The target is a phage head closure protein from Paraburkholderia.

Target sequence: MRIGDFNQRATLQAPDDGREEGGQPSTQWVDVAKGVPCNVLANTGRAQIAAGADVSIVQASVRVRWRTDVTAGMRLVSGGATFSIKAVLPDFAKRNFVDLVCEVID

Starting nanobody, numbered sequentially along its chain: QVQLVESGGGSVQAGGSLRLSCAASGSIPRNTLMGWFRQAPGKEREGVAALLTSSGYEYYANSVKGRFTVSLDNAKNTVYLQMNSLKPEDTALYYCAAEQFRGYESASGSSKMYWGQGTQVTVSA

Backbone model:
Amino acid sequence: MRIGDFNQRATLQAPDDGREEGGQPSTQWVDVAKGVPCNVLANTGRAQIAAGADVSIVQASVRVRWRTDVTAGMRLVSGGATFSIKAVLPDFAKRNFVDLVCEVID
Amino acid sequence: QVQLVESGGGSVQAGGSLRLSCAASGSIPRNTLMGWFRQAPGKEREGVAALLTSSGYEYYANSVKGRFTVSLDNAKNTVYLQMNSLKPEDTALYYCAAEQFRGYESASGSSKMYWGQGTQVTVSA
């Protein structure tokens, strides 16, 4: 893994495990890790998702170094952008990175 | 604790097929990456194929894409590796492995990687 490939930093957050009354999603987030090195690979995804389907689901792939404390439902916050993690795709062969399929939320 | 038992290895001629099985004793935790590594004589062990049990995400090494298929039978706690169009280069000791992606919940527990004892696959030219 080359260090120069991870030129951005993000805060990894998990939802507070509490539920609001009425089953509404929690609006509270806890920091799991700060300053996580990452690389945002595909912010628009238009060539991949513009075939007339609803494209609001996947807008970016965010690569982080290998770690096992990430799951769908967590998010990454970097600058003015929030990346909601929808899927976790580990690099099983070499265990160098984990790719996170994200929806971008402003 | 999870114990992994492989089966289905053997000898086959090039172009043939084999199906490996990996049975887990006990409950497989949610969000477990299960799959196979292989090690050929004189080479480092490499990841071959895996499945993340929470999402069904499948991983394949480039050398096996299109030839190998990983699948999960939840009822039997068993992961399969279907190996088609086998080549002599696929000859190796194949190990089943499992590693839980725990998320944030486990502050005191360490992620552990569980290994089977291995099953030999030999592909003759």

All structures here, and every gain, loss or lack of change in binding, are computed rather than measured.

## Variant 1: position 105

What happens when the nanobody's Glu105, in CDR3, is changed to Pro?

Prediction: The variant ranks higher and becomes the best design so far. Neither residue holds a contact with the target, and neighbouring Tyr104 loses its contact with target Val32. The contacts don't explain the gain, though proline may stiffen the loop.

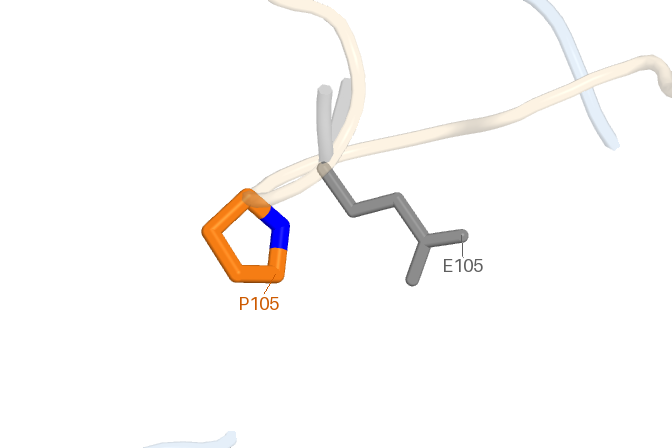
Glu105 to Pro, with the old side chain gray and the new one orange; target residues, blue in close-ups, are too distant to appear. The close-ups each come from a single predicted structure, whose polar contacts are dashed; the text follows the consensus of the predictions, so the two can differ.

## Variant 2: position 55

Does Ser55 to Trp, in CDR2, make a difference?

Prediction: It ranks about the same and is not kept. Serine has no lasting contact, whereas tryptophan reaches target Ala87, apparently to little benefit.

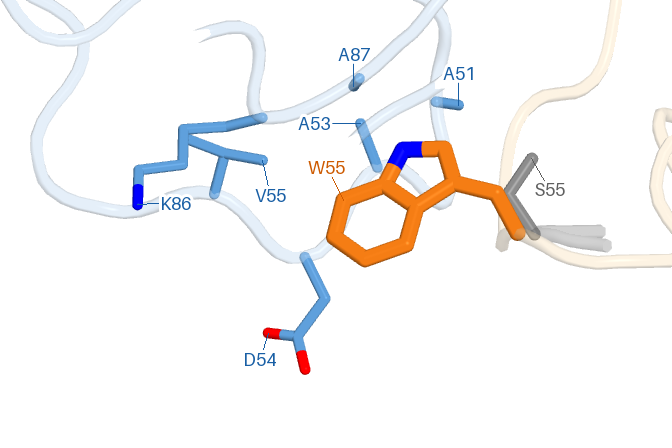
Ser55 to Trp, with target residues including Lys86 and Ala87.

## Variant 3: position 102

How does Arg102 to Asn fare in CDR3?

Prediction: This is expected to be a much weaker binder. The backbone hydrogen bond to target Thr68 survives, but the nanobody's Tyr104 loses target Val30. Arginine's length or charge may help in ways the contacts don't show.

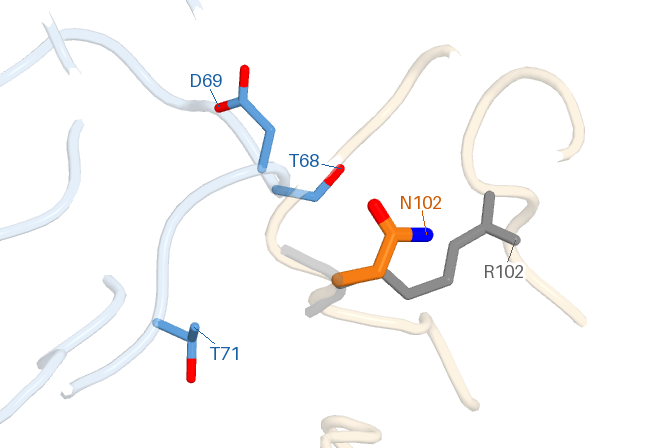
Arg102 to Asn, with target Thr68, Asp69 and Thr71.

## Variant 4: position 100

What about Gln100 to Met, also in CDR3?

Prediction: The mutation is predicted to diminish binding sharply. Glutamine only grazes target Thr68, yet with methionine the complex cannot be modelled reliably. Perhaps the polar amide supports the loop's shape.

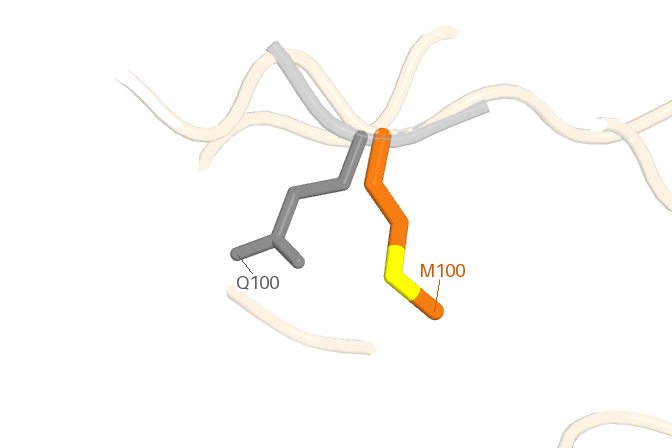
Gln100 to Met, with no target residue near enough to draw.

## Variant 5: position 54

What does Ser54 to Arg do in CDR2?

Prediction: It scores above the best design so far and is carried forward alongside Pro105. Neither side chain settles against the target. A longer-range effect of the positive charge is possible, but no contact accounts for the improvement.

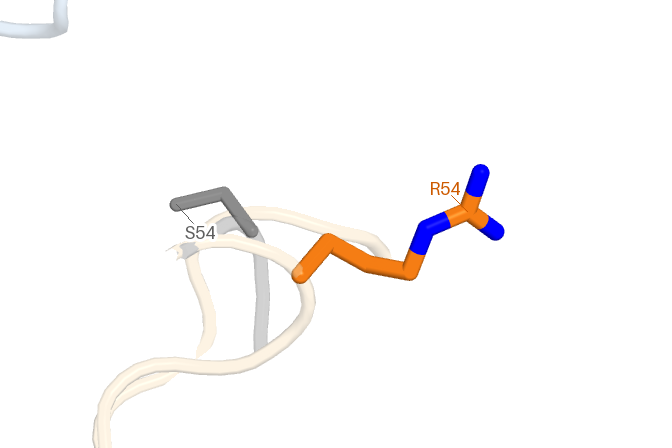
Ser54 to Arg, with no target residue in range.

## Variant 6: position 35

How does the design respond to Gly35 to Glu, at the end of CDR1?

Prediction: It ranks far lower. Glycine just brushes target Phe92, and glutamate leaves the binding arrangement uncertain. A charged side chain probably fits poorly so near that nonpolar ring.

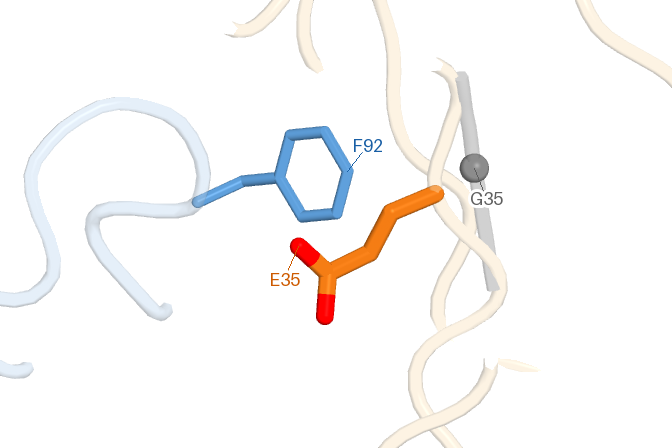
Gly35 to Glu, laid onto the earlier design's pose, with target Phe92.

## Variant 7: position 59

What follows from Tyr59 to Pro in CDR2?

Prediction: Binding is predicted to change little, and Tyr59 stays. Tyrosine rests against target Phe92 and Ala93, while proline keeps only Phe92. The aromatic ring and the Ala93 contact both seem dispensable.

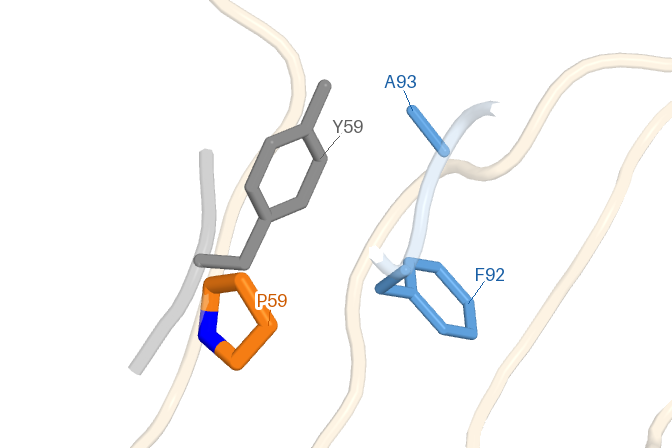
Tyr59 to Pro, with target Phe92 and Ala93.

## Variant 8: position 102

Where does Arg102 to Pro leave the design?

Prediction: It is a far poorer predicted binder, with no dependable placement on the target. Proline restricts the backbone and lacks an amide hydrogen, which could disrupt the bond to target Thr68. Asparagine kept that bond and also fared badly, so losing the arginine side chain may itself matter.

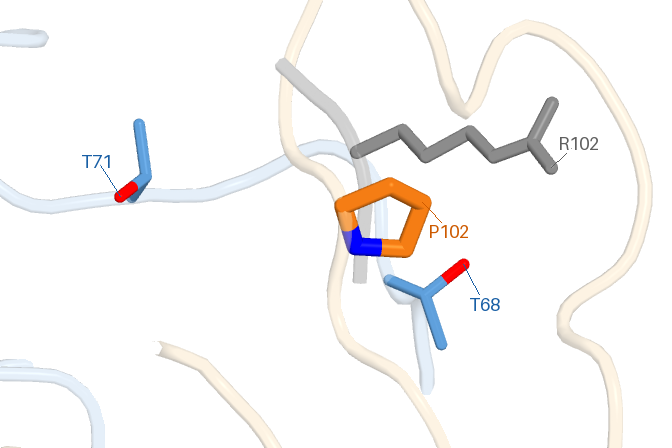
Arg102 to Pro, with target Thr68 and Thr71.

## Variant 9: position 104

Does Tyr104 to Phe, in CDR3, alter the outcome?

Prediction: The ranking hardly moves, so tyrosine is retained. Both rings lie against target Ala14 and Val30, and phenylalanine trades a contact with target Asp16 for one with Val32. The hydroxyl appears to add little on this largely nonpolar patch.

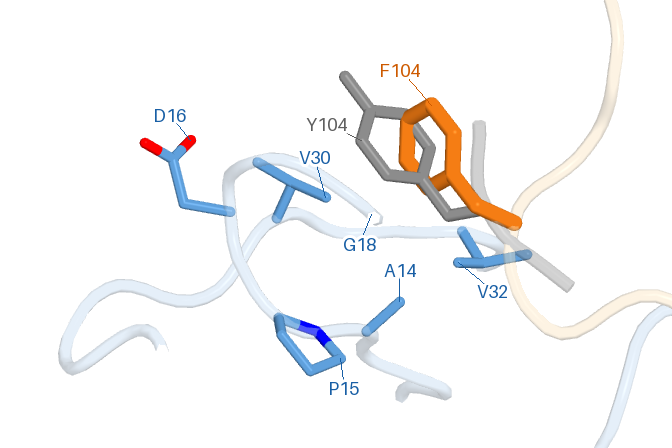
Ty104's replacement by Phe is shown with target Ala14, Asp16, Val30 and Val32.

## Variant 10: position 57

What is the effect of Tyr57 to Ser in CDR2?

Prediction: The variant scores far below the best design so far. Tyrosine covers target Leu89 and Pro90 and hydrogen bonds to the Pro90 backbone. With serine, no convincing complex emerges, probably because it is too short to cover that surface.

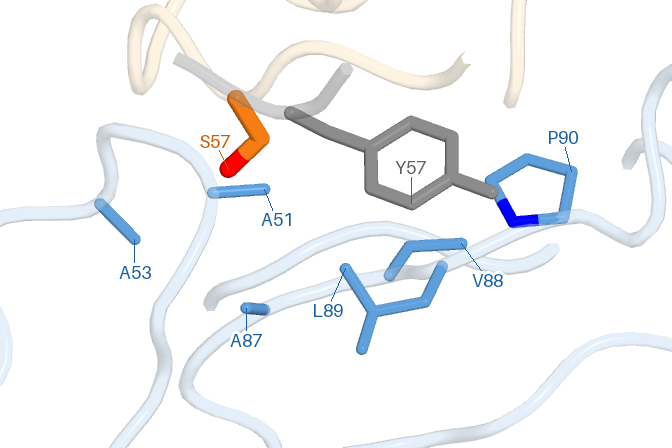
Tyr57 to Ser, with target residues including Val88, Leu89 and Pro90.

## Variant 11: position 57

And Tyr57 to Phe?

Prediction: This mutation is predicted to boost binding, and it joins Arg54 and Pro105 in the best design so far. Phenylalanine gives up the hydrogen bond but still sits on target Leu89 and Pro90. Serine has a hydroxyl without a ring and phenylalanine the reverse, so the ring seems to be what counts. Tyrosine's bond may not repay the cost of taking its hydroxyl out of water.

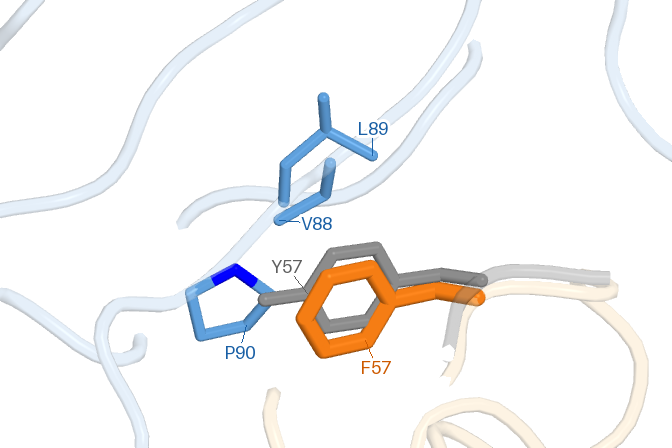
Tyr57 to Phe, with target Val88, Leu89 and Pro90.

## Variant 12: position 52

How does Leu52 to Tyr, also in CDR2, compare?

Prediction: A much weaker binder is expected. Leucine nestles against target Val88, whereas the tyrosine variant cannot be placed with confidence. The larger, rigid ring may not fit the space.

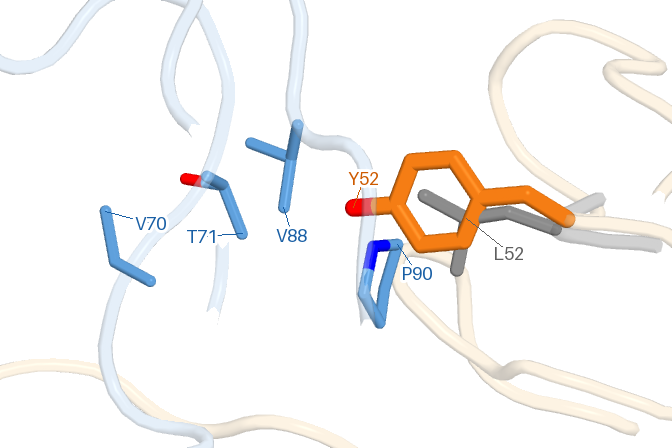
Leu52 to Tyr, laid onto the earlier design's pose, with target Val70, Thr71, Val88 and Pro90.

## Variant 13: position 35

What does Gly35 to Val bring?

Prediction: It ranks far lower. Glycine's light touch on target Phe92 gives way to an uncertain complex. Valine is uncharged and nonpolar, so charge alone is unlikely to explain this position's sensitivity.

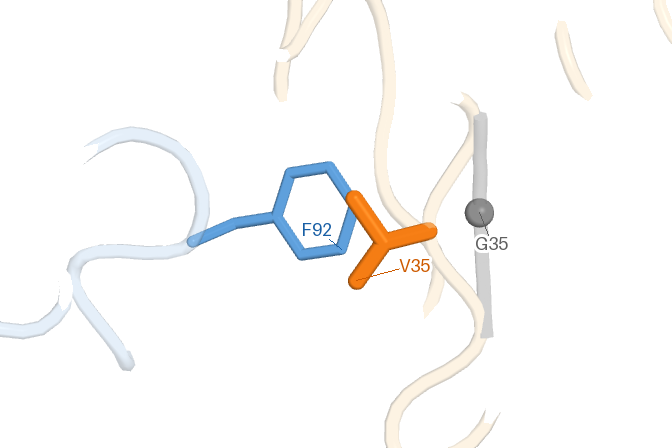
Gly35 to Val, laid onto the earlier design's pose, with target Phe92.

## Variant 14: position 35

What about Gly35 to Asn?

Prediction: Predicted binding is greatly diminished, again without a reliable fit to the target. Charged, nonpolar and neutral polar replacements all fare badly, suggesting that glycine leaves needed room for target Phe92 or for the nanobody's own packing.

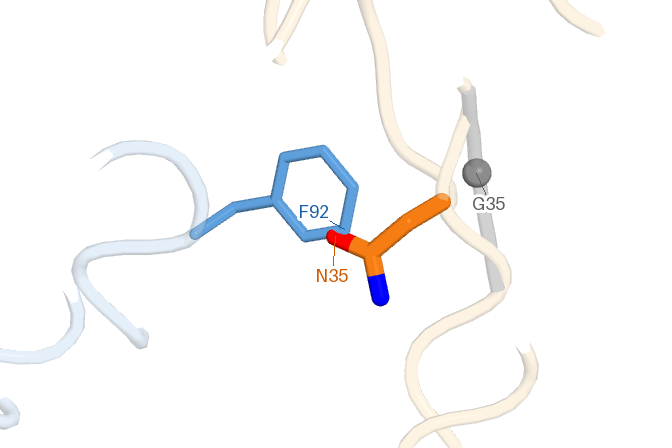
Gly35 to Asn, laid onto the earlier design's pose, with target Phe92.

## Variant 15: position 33

How does Leu33 to Lys play out in CDR1?

Prediction: The result is a much poorer predicted binder. Leucine tucks against target Trp66, Pro90 and Phe92, and with lysine the pose becomes doubtful. Burying a charge among these nonpolar groups is likely to be costly.

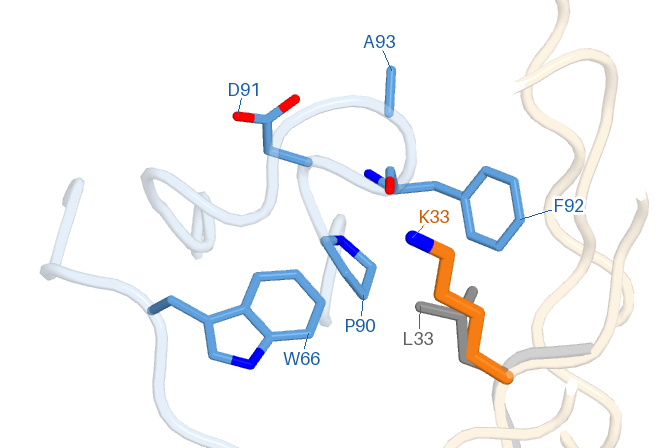
Leu33 to Lys, laid onto the earlier design's pose, with target residues including Trp66, Pro90 and Phe92.

## Variant 16: position 110

Does Ser110 to Ala, in CDR3, shift the ranking?

Prediction: It scores level with the best design so far and is set aside. Neither small residue engages the target consistently, so the hydroxyl probably has little role in binding.

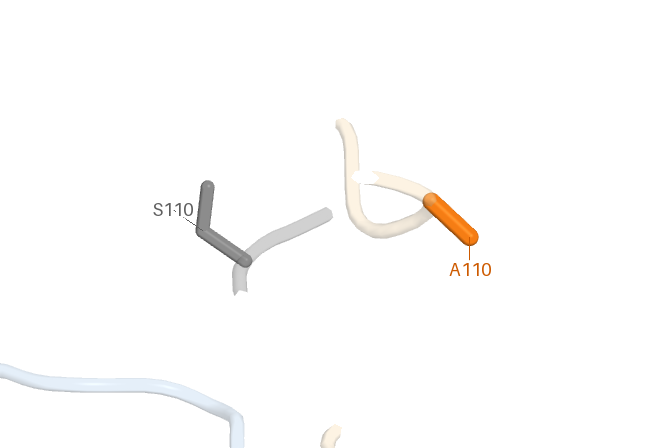
Ser110 to Ala, with the old binder laid onto the new pose and no target residue close enough to show.

## Variant 17: position 109

What comes of Gly109 to Tyr next door?

Prediction: Expected binding is essentially unchanged, and glycine stays. Neither residue forms a lasting contact with the target. Unlike position 35, this site seems to have room to spare.

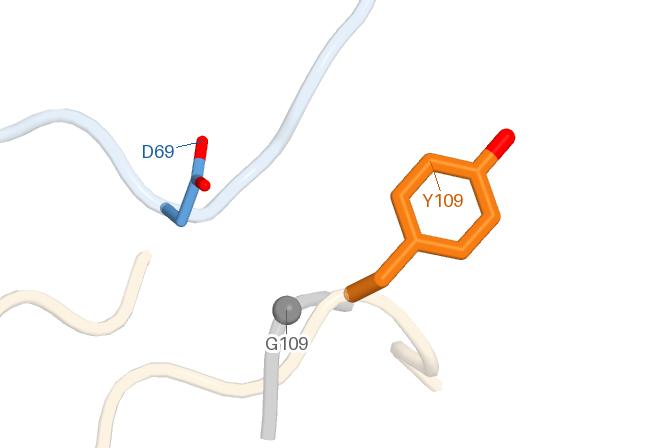
Gly109 to Tyr, with target Asp69.

## Variant 18: position 104

What happens with Tyr104 to Arg?

Prediction: The variant ranks about the same and is not adopted. Arginine loses tyrosine's contacts with target Ala14 and Val30, while the nanobody's Pro105 picks up target Val32. That may compensate, or this patch may simply contribute little.

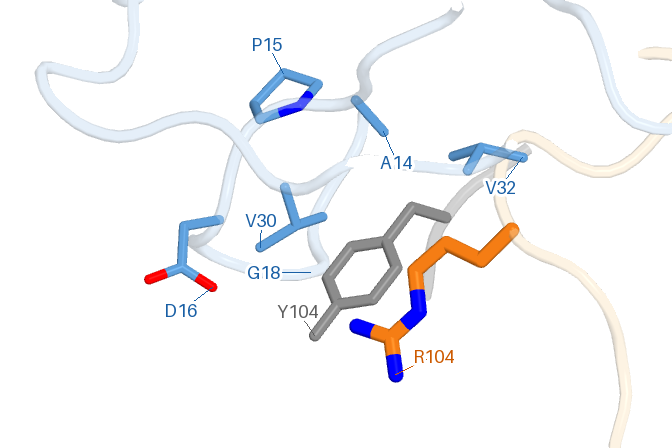
Tyr104 to Arg, with target residues including Ala14, Val30 and Val32.

## What the predictions favor

The best design overall combines Ser54 to Arg, Tyr57 to Phe and Glu105 to Pro. It ranks far higher than the starting nanobody, and its interface is modelled with confidence.

Final sequence: QVQLVESGGGSVQAGGSLRLSCAASGSIPRNTLMGWFRQAPGKEREGVAALLTRSGFEYYANSVKGRFTVSLDNAKNTVYLQMNSLKPEDTALYYCAAEQFRGYPSASGSSKMYWGQGTQVTVSA

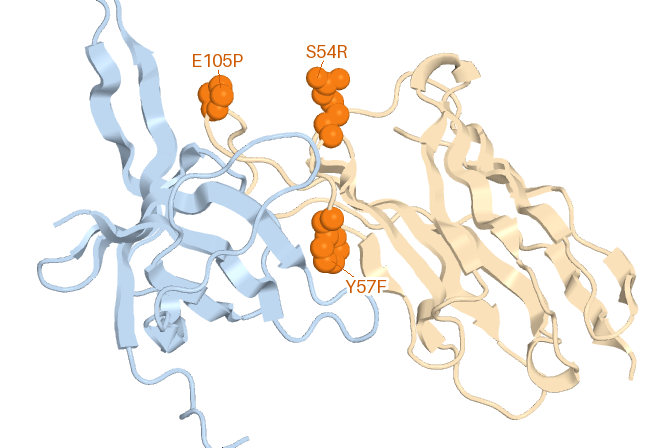
The final complex, with the target pale blue, the nanobody pale orange and side chains that differ from the start as orange spheres.

The predictions favor nonpolar coverage of the target's Trp66, Val88, Leu89, Pro90 and Phe92. The nanobody supplies this through leucines at 33 and 52 and an aromatic ring at 57, where Phe is preferred to Tyr. Its Phe37, Ala50 and Phe101 also meet this surface, though none was varied.

On the polar side, the nanobody's Arg102 makes a backbone hydrogen bond to target Thr68, and its Glu99, also untested, forms a salt bridge with target Arg95. The rankings support keeping the nanobody's Arg102 and Gln100, along with Arg54 and Pro105, whose benefits the contacts leave unexplained. Nanobody positions 55, 59, 104, 109 and 110 tolerate the replacements tried.

The computed results argue against adding a side chain at the nanobody's Gly35, a charge at 33, a bulky ring at 52 or a small polar residue at 57, and against Met at 100 or Asn or Pro at 102.